Minibinder design against a histidine phosphatase family protein

The target was a histidine phosphatase family protein from Alphaproteobacteria.

Target sequence: MMDKLLILMRHAKAVDRLEAEDDFQRGLTARGRVDSESAALAFKNAGLGVDLALVSPSWRTRQTYDLVGETLGASEVDDPMALYHASSEMLERAVLTAFQRVDRVIVVGHNPGIGGFAHALASRAGAARTLPPGYPTATAAAFSLTEKSFDTPKMVFTFNPKA

Starting binder sequence: MKSLEEQLFDNLEMILRNEGNLPEEHKNFPRQIREAKAGNLSESDIETLIDNIEEFAGAKGYFMEKLVQTVKDYRRYKRGEIS

Predicted starting complex, target first:
């Protein structure tokens, strides 16, 4: 493949902070599981697949990936603590490193980092208006990139669970 | 004269203004709360706003407990569990 593929997905709806032992252990609600399954179907219908998943190690991000990952077909999952509440700049560095060895990556992460990164790419693509405001839980956007840089992305997919 | 919903939004706004160090991506939280109070945000946009405030509080740890509790109370109000 001549182009790189990047999918940026926010974890799905999670339980209230006070229903869990701490933020790291917040798991998905029943609605969050349904929205994740709907995202997986949208990925399948778009024919999207990835080689590597970069997944925050929190429970809600791992549960979200568990529900979409079989559809996407990643052979490798990487979940270092550095992805937990990572900034958009940290996520960009992780993706650039991943693109040195694979062509297709999904990130499952948290706001503001995941939504900020997606918005930056959508703005460069002239497609910022297609992103849902505030990048809701379970939102995903996919970008085609022609080089290892993020200068000229094309937005090729969006999923909004609230649409 | 304020409804419970308006009181809860006022509390969220007050806590966030007193924080003082909102990340650039969330510097608009007080404005978004004012838009919600004015009736200018959809139910879906309000839910997204509340989820984003909670995620900010989760990233900041212990000092955000008042924010987390207010988010919980708002969700209980929306579910009809308090009035």
């Amino acid at each position: 493949m001549m182009d790189k593929l990047l999918i940026l997905m926010r974890h799905a709806k999670a339980v209230d902070r006070l229903e869990a032992e701490d933020d790291f252990q917040r798991g998905l609600t029943a609605r969050g599981r349904v929205d994740s399954e709907s995202a997986a179907l949208a990925f399948k219908n778009a024919g999207l697949g990835v080689d590597l998943a970069l997944v925050s190690p929190s429970w809600r991000t791992r549960q979200t990936y568990d529900l979409v990952g079989e559809t996407l077909g990643a052979s490798e999952v990487d979940d270092p603590m550095a992805l937990y509440h990572a900034s958009s700049e940290m996520l960009e560095r992780a993706v650039l490193t991943a693109f040195q060895r694979v062509d297709r990556v999904i990130v499952v992460g948290h706001n503001p980092g995941i939504g900020g990164f997606a918005h930056a790419l959508a703005s460069r693509a002239g497609a910022a208006r297609t992103l849902p405001p505030g990048y809701p839980t379970a939102t995903a956007a996919a970008f085609s990139l022609t080089e290892k840089s993020f200068d000229t992305p094309k937005m090729v997919f969006t999923f909004n669970p609230k649409a | 004269m304020k409804s419970l919903e308006e009181q809860l939004f006022d509390n969220l706004e007050m806590i966030l203004r007193n924080e003082g160090n909102l990340p650039e991506e969330h510097k608009n939280f007080p404005r978004q709360i004012r838009e919600a109070k004015a009736g200018n945000l959809s139910e879906s946009d309000i839910e997204t706003l509340i989820d984003n405030i909670e995620e900010f509080a989760g990233a900041k740890g212990y000092f955000m407990e008042k924010l987390v509790q207010t988010v919980k109370d708002y969700r209980r109000y929306k579910r009809g569990e308090i009035s």

All structures, and every gain, loss or lack of effect described here, were computed rather than measured.

1. The first trial made the change A36V in the starting binder, which served as the initial baseline. A36, in helix 1, had no lasting contact with the target. The change was predicted to be damaging. The variant could not be placed on the target with confidence, so contacts offered no explanation, though the branched valine may have needed more room than this site allowed.

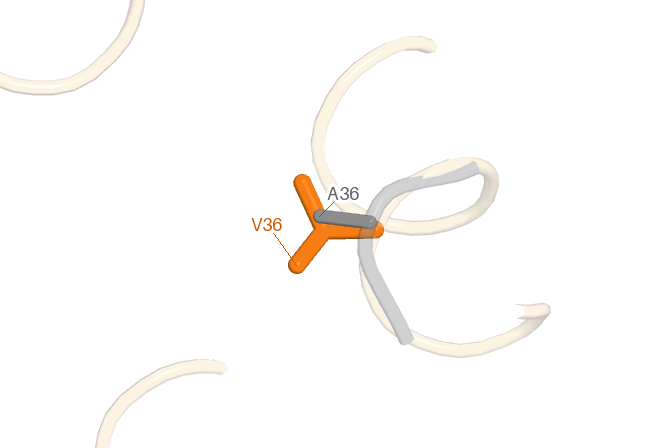
A36V, with no target residue near enough to draw; close-ups show the old side chain in gray, the new one in orange and any target residues in blue. Each close-up shows one of several predicted models, with close polar atoms joined by dashes; the discussion ignores those that don't recur across predictions.

2. E54A+E55N+K72V altered helix 2. E54 formed a salt bridge with target R26 and a hydrogen bond to the backbone of target R17, but lay near the like charge of target D16. E55 paired with target R10 and R60 and hydrogen-bonded to target H11 and H110, while K72 rested against target L18. The variant scored far below the baseline. No reliable binding mode emerged. Removing the E55 carboxylate from its arginine-lined pocket was a plausible cause, although the changes were not separated.

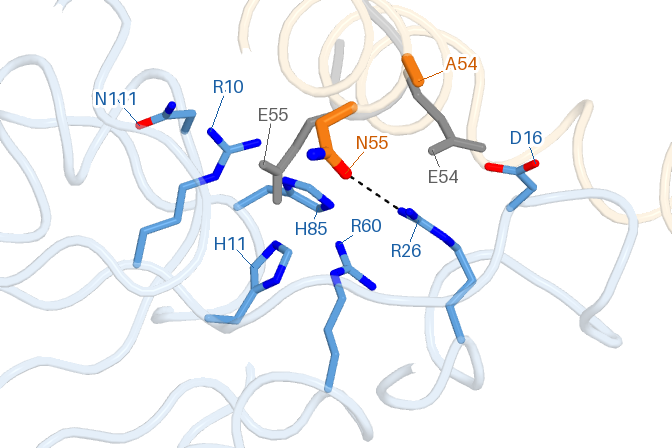
E55N and E54A, with target R10, H11, D16, R26, R60, H85 and N111.

3. E47Q+E54Q+A59Y neutralized two acids and enlarged an alanine in helix 2. E47 had salt bridges to target K13, R31 and K162, E54 had one to target R26, and A59 lay against target H85. The set was predicted to be tolerated, scoring about level with the baseline, and was not kept. The binder sat in a different arrangement, with both glutamines disengaged and Y59 against target W59, Q63, D66 and L67, hydrogen-bonding to that aspartate. The tie therefore did not show that the acids were dispensable in the original arrangement.

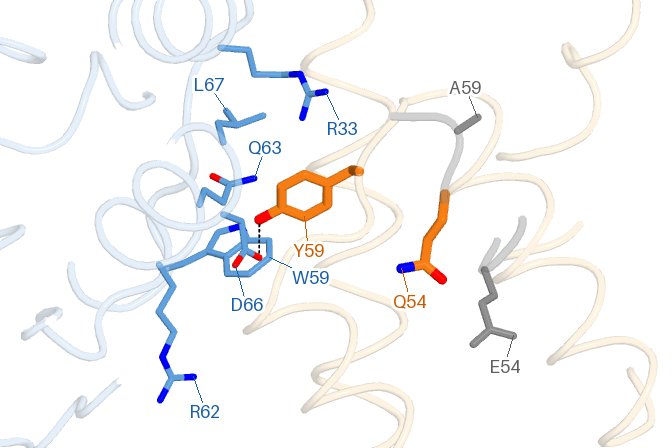
A59Y and E54Q, with the old binder overlaid on the new pose, near target W59, Q63, D66 and L67.

4. G20A+A38G+G58A exchanged small residues in helix 1, the connecting loop and helix 2, respectively. G20 and A38 had no persistent target contacts, and G58 only grazed target D23 and H85. The calculation strongly favored this variant, which became the baseline. The new residues touched no more than the old ones, but the binder shifted. N18 gained hydrogen bonds to target S87, binder R17 approached the like charge of target R93, and E25 and H26 eased off target P112. Alanine generally stabilizes helices and glycine accommodates turns, so the benefit may have come through the binder's fold. No single change could be credited.

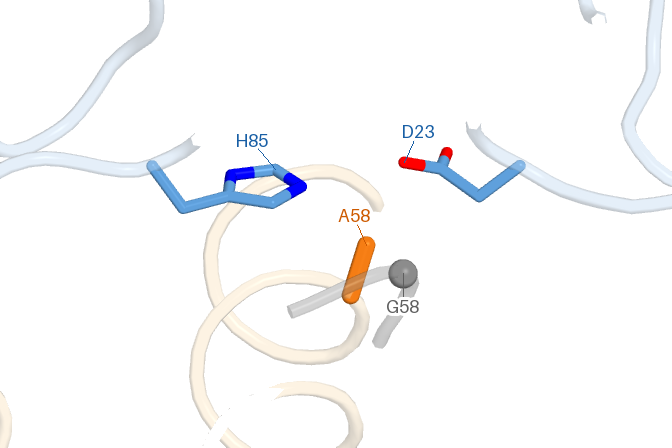
G58A, with target D23 and H85.

5. K2L+N11Y+I33V changed one residue in the N-terminal loop and two in helix 1, none of them in steady contact with the target. The result was expected to be a weaker binder than the new baseline. V33 brushed target P133, H26 met target P112, and F29 settled against target P133 and G134, but N18 lost its hydrogen bonds to target S87. The added packing may not have made up for that loss.

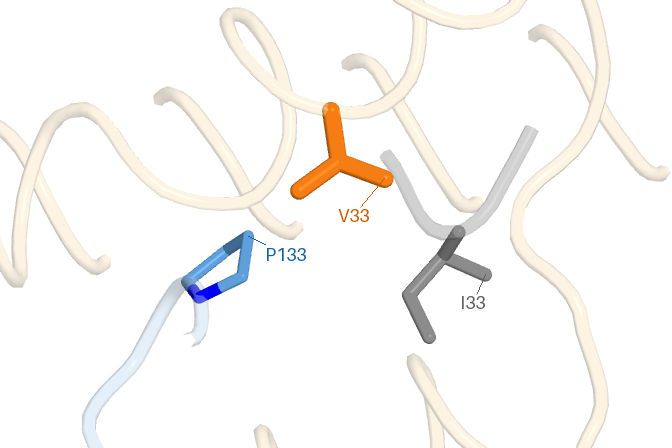
I33V beside target P133, with the old binder overlaid on the new pose.

6. N18Y+P23I+E54F put larger, less polar side chains at the interface. In helix 1, N18 hydrogen-bonded to target S87, and P23 lay against target P112, G113 and G116. E54 paired with target R26. The combination was predicted to be very damaging. Y18 merely leaned on target S87, I23 made no lasting contact, and F54 lay against target R17 and R26. E55 also left target R10 and H11 for target R26, which suggested that disturbing the pocket was part of the cost.

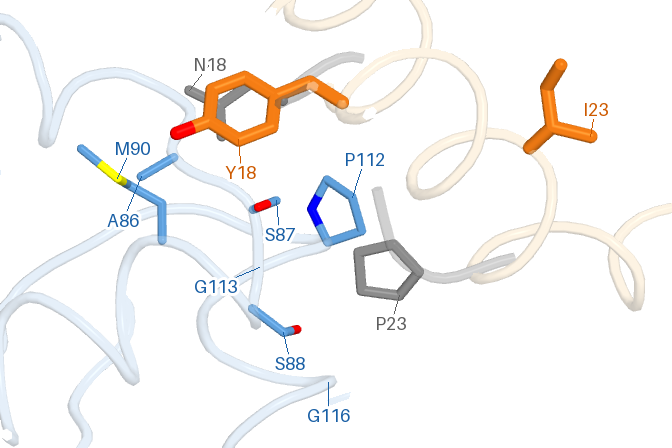
N18Y and P23I, with target A86, S87, S88, M90, P112, G113 and G116.

7. N21Y+E47W+E55L replaced three polar contact residues. N21, in helix 1, hydrogen-bonded to target E89, E47 paired with target K13 and K162, and E55 occupied the pocket of target R10, H11, R60 and H110. This trial was heavily disfavored, and the calculation gave no dependable complex. Leucine cannot balance the pocket's charge, but the other changes could also have been responsible.

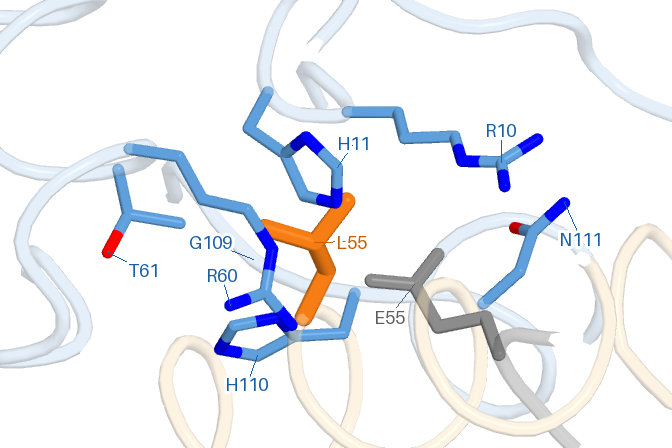
E55L overlaid on the earlier pose, among target R10, H11, R60, H110 and N111.

8. N28A shortened a helix 1 residue that had no regular partner on the target. It scored below the baseline. A28 had no partner either, yet the binder shifted, bringing P23 to target S87 and D51 to target R10 while breaking the hydrogen bonds between N18 and target S87. The effect appeared indirect, and it showed that adding alanine to a helix did not always help.

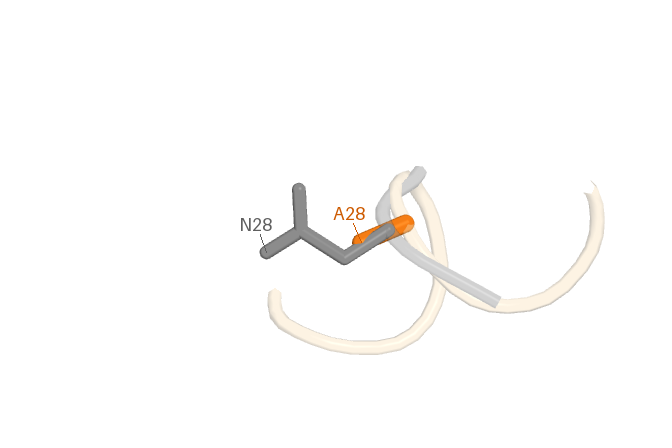
N28A, with the old binder overlaid on the new pose and no target residue close enough to show.

9. P23T+P30L+Y77K replaced both prolines of helix 1 and a tyrosine in helix 2. Of these, only P23 consistently touched the target, at its P112, G113 and G116. The variant was expected to be a much weaker binder. Its position on the target was uncertain. Replacing the prolines may have reshaped helix 1, but there were no contacts to test that idea.

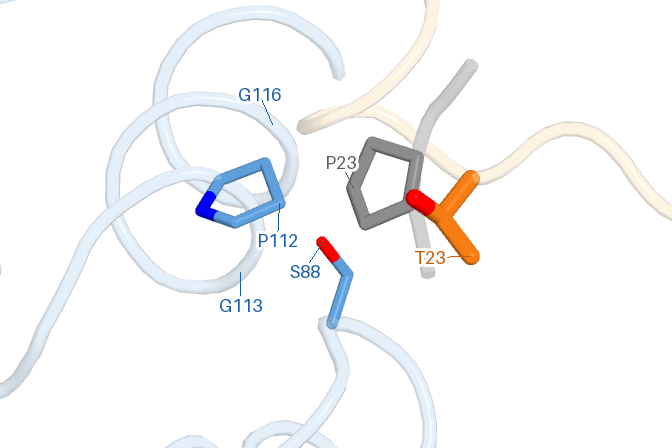
P23T overlaid on the earlier pose, with target S88, P112, G113 and G116.

10. N11Y was tried alone, at a helix 1 position with no stable target contact. It scored far below the baseline and yielded no trustworthy placement. No direct contact explained this. The same change had cost less alongside K2L+I33V in trial 5, so its effect seemed to depend on the rest of the binder.

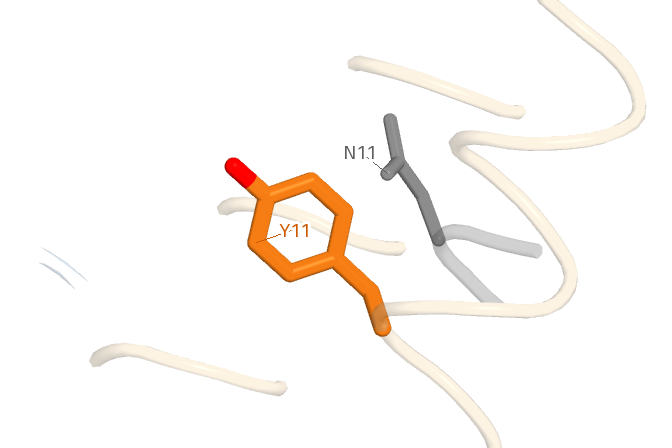
N11Y overlaid on the earlier pose, with no target residue within drawing distance.

11. P23T+N28E+A58G changed the proline beside target P112, the noncontacting N28, and the alanine that skimmed target D23 and H85. The calculation strongly disfavored the set. T23 and E28 did not engage the target, and G58 kept the same light touch. Elsewhere, N18 lost its bond to the backbone of target S87, N21 its bond to target E89, and E47 its salt bridge to target K13. Restoring glycine may have undone some of the gain of trial 4, though this was not isolated.

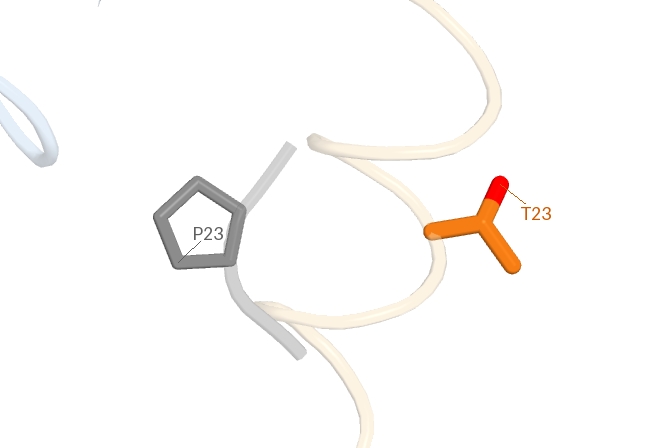
P23T, with the old binder overlaid on the new pose and no target residue near enough to appear.

12. N11F+N21Q+E54R replaced the noncontacting N11, lengthened the amide bonded to target E89, and reversed the charge lying near target D16 and R26. These changes were predicted to be severely damaging, and no convincing complex was found. Arginine might suit target D16 but would repel target R26. An aromatic residue at binder position 11 was also suspect after trial 10.

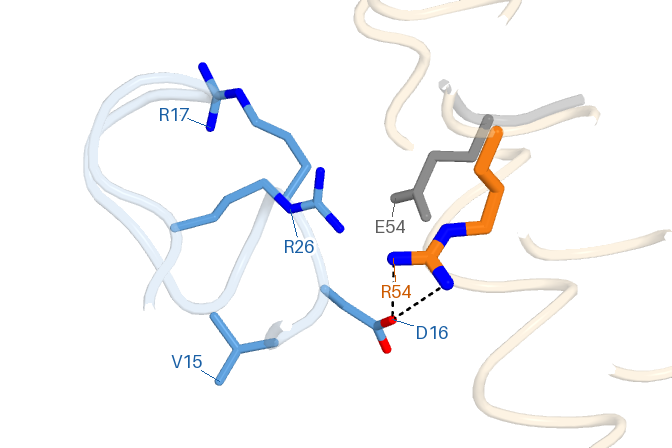
E54R, with target V15, D16, R17 and R26.

13. P23L+E25I+D51W added hydrophobic bulk to both helices. P23 sat against target P112, G113 and G116, E25 lightly touched target P112, and D51 formed a salt bridge with target K13. A much weaker binder was expected. The variant had no well-defined position on the target. Trading an acid for a large ring beside basic target residues was one possible reason.

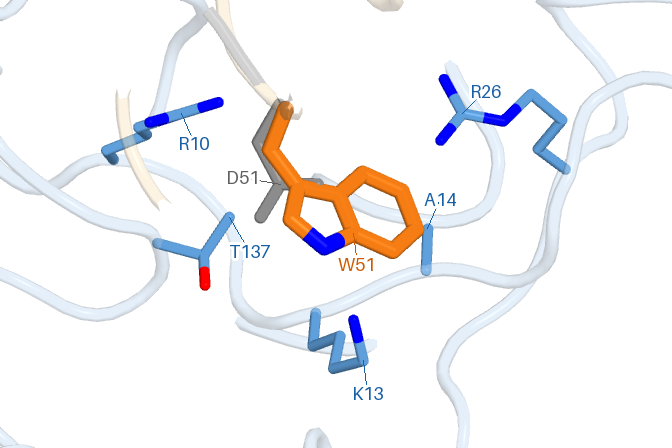
D51W, with target R10, K13, A14, R26 and T137.

14. R17E+D51Q+E55S reversed one charge and removed two. Binder R17, in helix 1, paired with target E89 while lying near target R93. D51 paired with target K13, and E55 with target R10 and R60. The variant scored far below the baseline and could not be docked reliably. Each change removed the charge needed for a salt bridge, which probably outweighed any relief of repulsion from target R93.

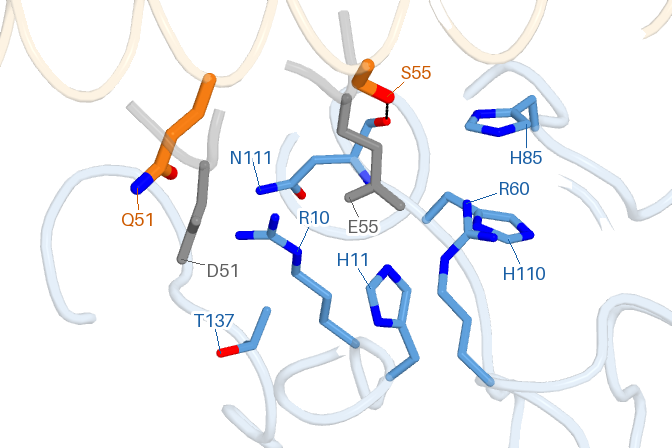
E55S and D51Q, with target R10, H11, R60, H85, H110, N111 and T137.

15. E25R+E55L+Y62F changed the glutamate grazing target P112, the pocket glutamate, and a helix 2 tyrosine resting on target Y84 and H85. This combination was sharply disfavored by the calculation, which left the binding mode unresolved. As in trials 2, 7 and 14, replacing E55 came with a large loss, consistent with a role as an anchor.

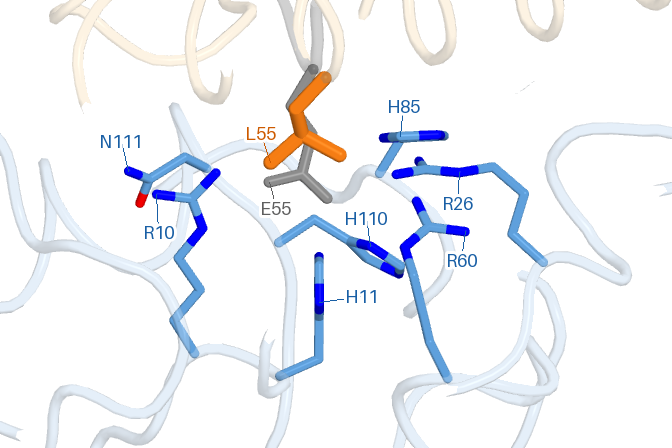
E55L overlaid on the earlier pose, with target R10, H11, R26, R60, H85, H110 and N111.

16. E47W alone replaced the helix 2 acid that bridged target K13 and K162. It was predicted to be highly damaging. W47 found no steady partner, and the binder shifted, with P23 moving against target A86 and S87 and N18 losing its hydrogen bonds to that serine. These lysines appeared to prefer a carboxylate, although the cost of lost charge could not be separated from that of added bulk.

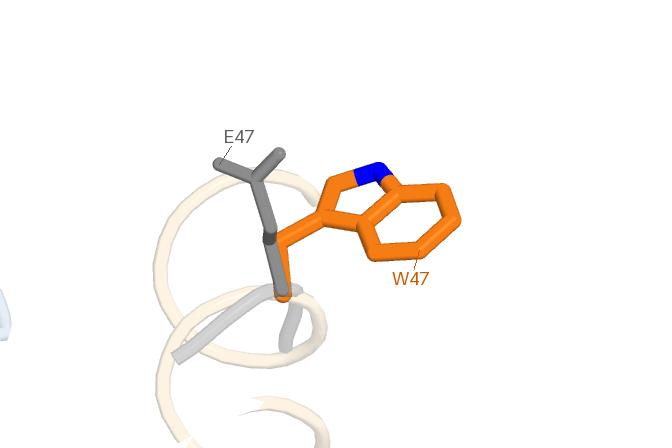
E47W, with the old binder overlaid on the new pose and no target residue close enough to draw.

17. P23T alone put a small polar residue in place of the proline lying against target P112, G113 and G116. It scored below the baseline. T23 held no lasting contact. E25 gained a hydrogen bond to target S88 and A58 pressed against target D23, but S44, D51 and E54 lost polar links to target K162, K13 and R26, respectively. The losses along helix 2 may have outweighed the gains.

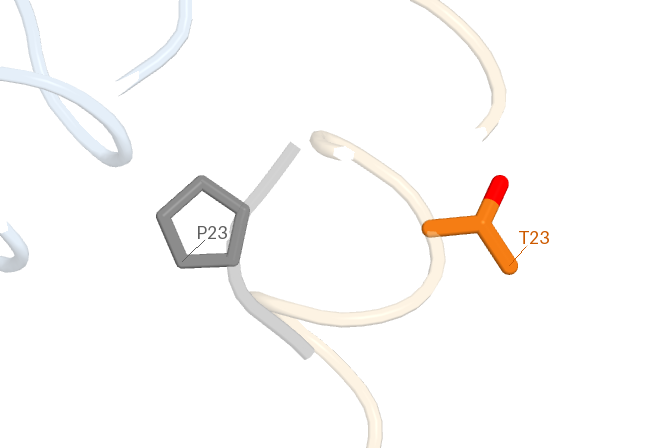
P23T as a single change, with the old binder overlaid on the new pose and no target residue in range.

18. P23V put a small nonpolar residue in place of the same proline, next to target P112, G113 and G116. The change was predicted to be advantageous, and the variant became the baseline. V23 had no steady target contact, but E25 now nestled against target S88, hydrogen-bonding to both its side chain and its backbone. E54 lost its salt bridge to target R26. Valine and threonine are similar in shape, so the nonpolar side chain may have better supported the local fold, letting E25 engage with less disturbance to helix 2. Isoleucine and leucine had been tried only alongside other changes, leaving their own effects unknown.

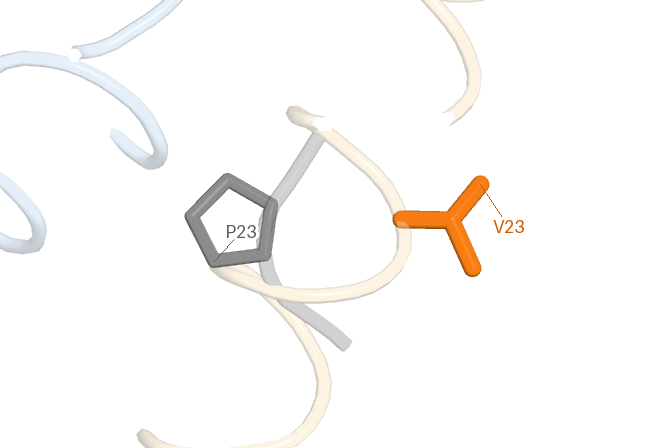
P23V, with the old binder overlaid on the new pose and no target residue near enough to show.

The best design overall carried G20A+P23V+A38G+G58A. It scored far above the starting binder, and its interface was predicted with confidence.

Final binder sequence: MKSLEEQLFDNLEMILRNEANLVEEHKNFPRQIREAKGGNLSESDIETLIDNIEEFAAAKGYFMEKLVQTVKDYRRYKRGEIS

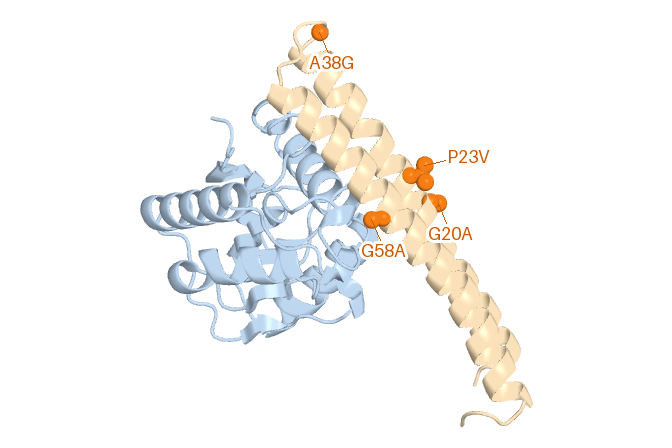
The whole final complex, with the target in pale blue, the binder in pale orange and the side chains that differ from the start as orange spheres.

Against this target, the predictions favored an acidic face on binder helix 2. E55 reached target R10, R60, H11 and H110, supported by the amide of N52, which hydrogen-bonded to target R10, N111 and G134. E47 paired with target K13, R31 and K162, and D51 with target K13. Of these acids, only E47 was replaced on its own, so the case for E55 and D51 rested on contacts and combined changes. The salt bridge from E54 was not required in the best design.

On helix 1, the modelled interface called for polar partners: binder R17 and N21 for target E89, N18 for target S87, E25 for target S88, and Q32 for target H119. Nonpolar and aromatic side chains supplied much of the packing, with L22, F29 and F56 on target P112, I33 and a small A36 on target P133, and A59, Y62 and F63 on target H85.

The predicted gains came from residues with little or no target contact: alanine at binder positions 20 and 58 together with glycine at 38, and valine at 23. The calculations argued against replacing the interface acids with hydrophobic residues, and against tyrosine at 11, threonine at 23, alanine at 28 and valine at 36. They favored keeping the charged and polar contacts and making small adjustments to the scaffold that presents them.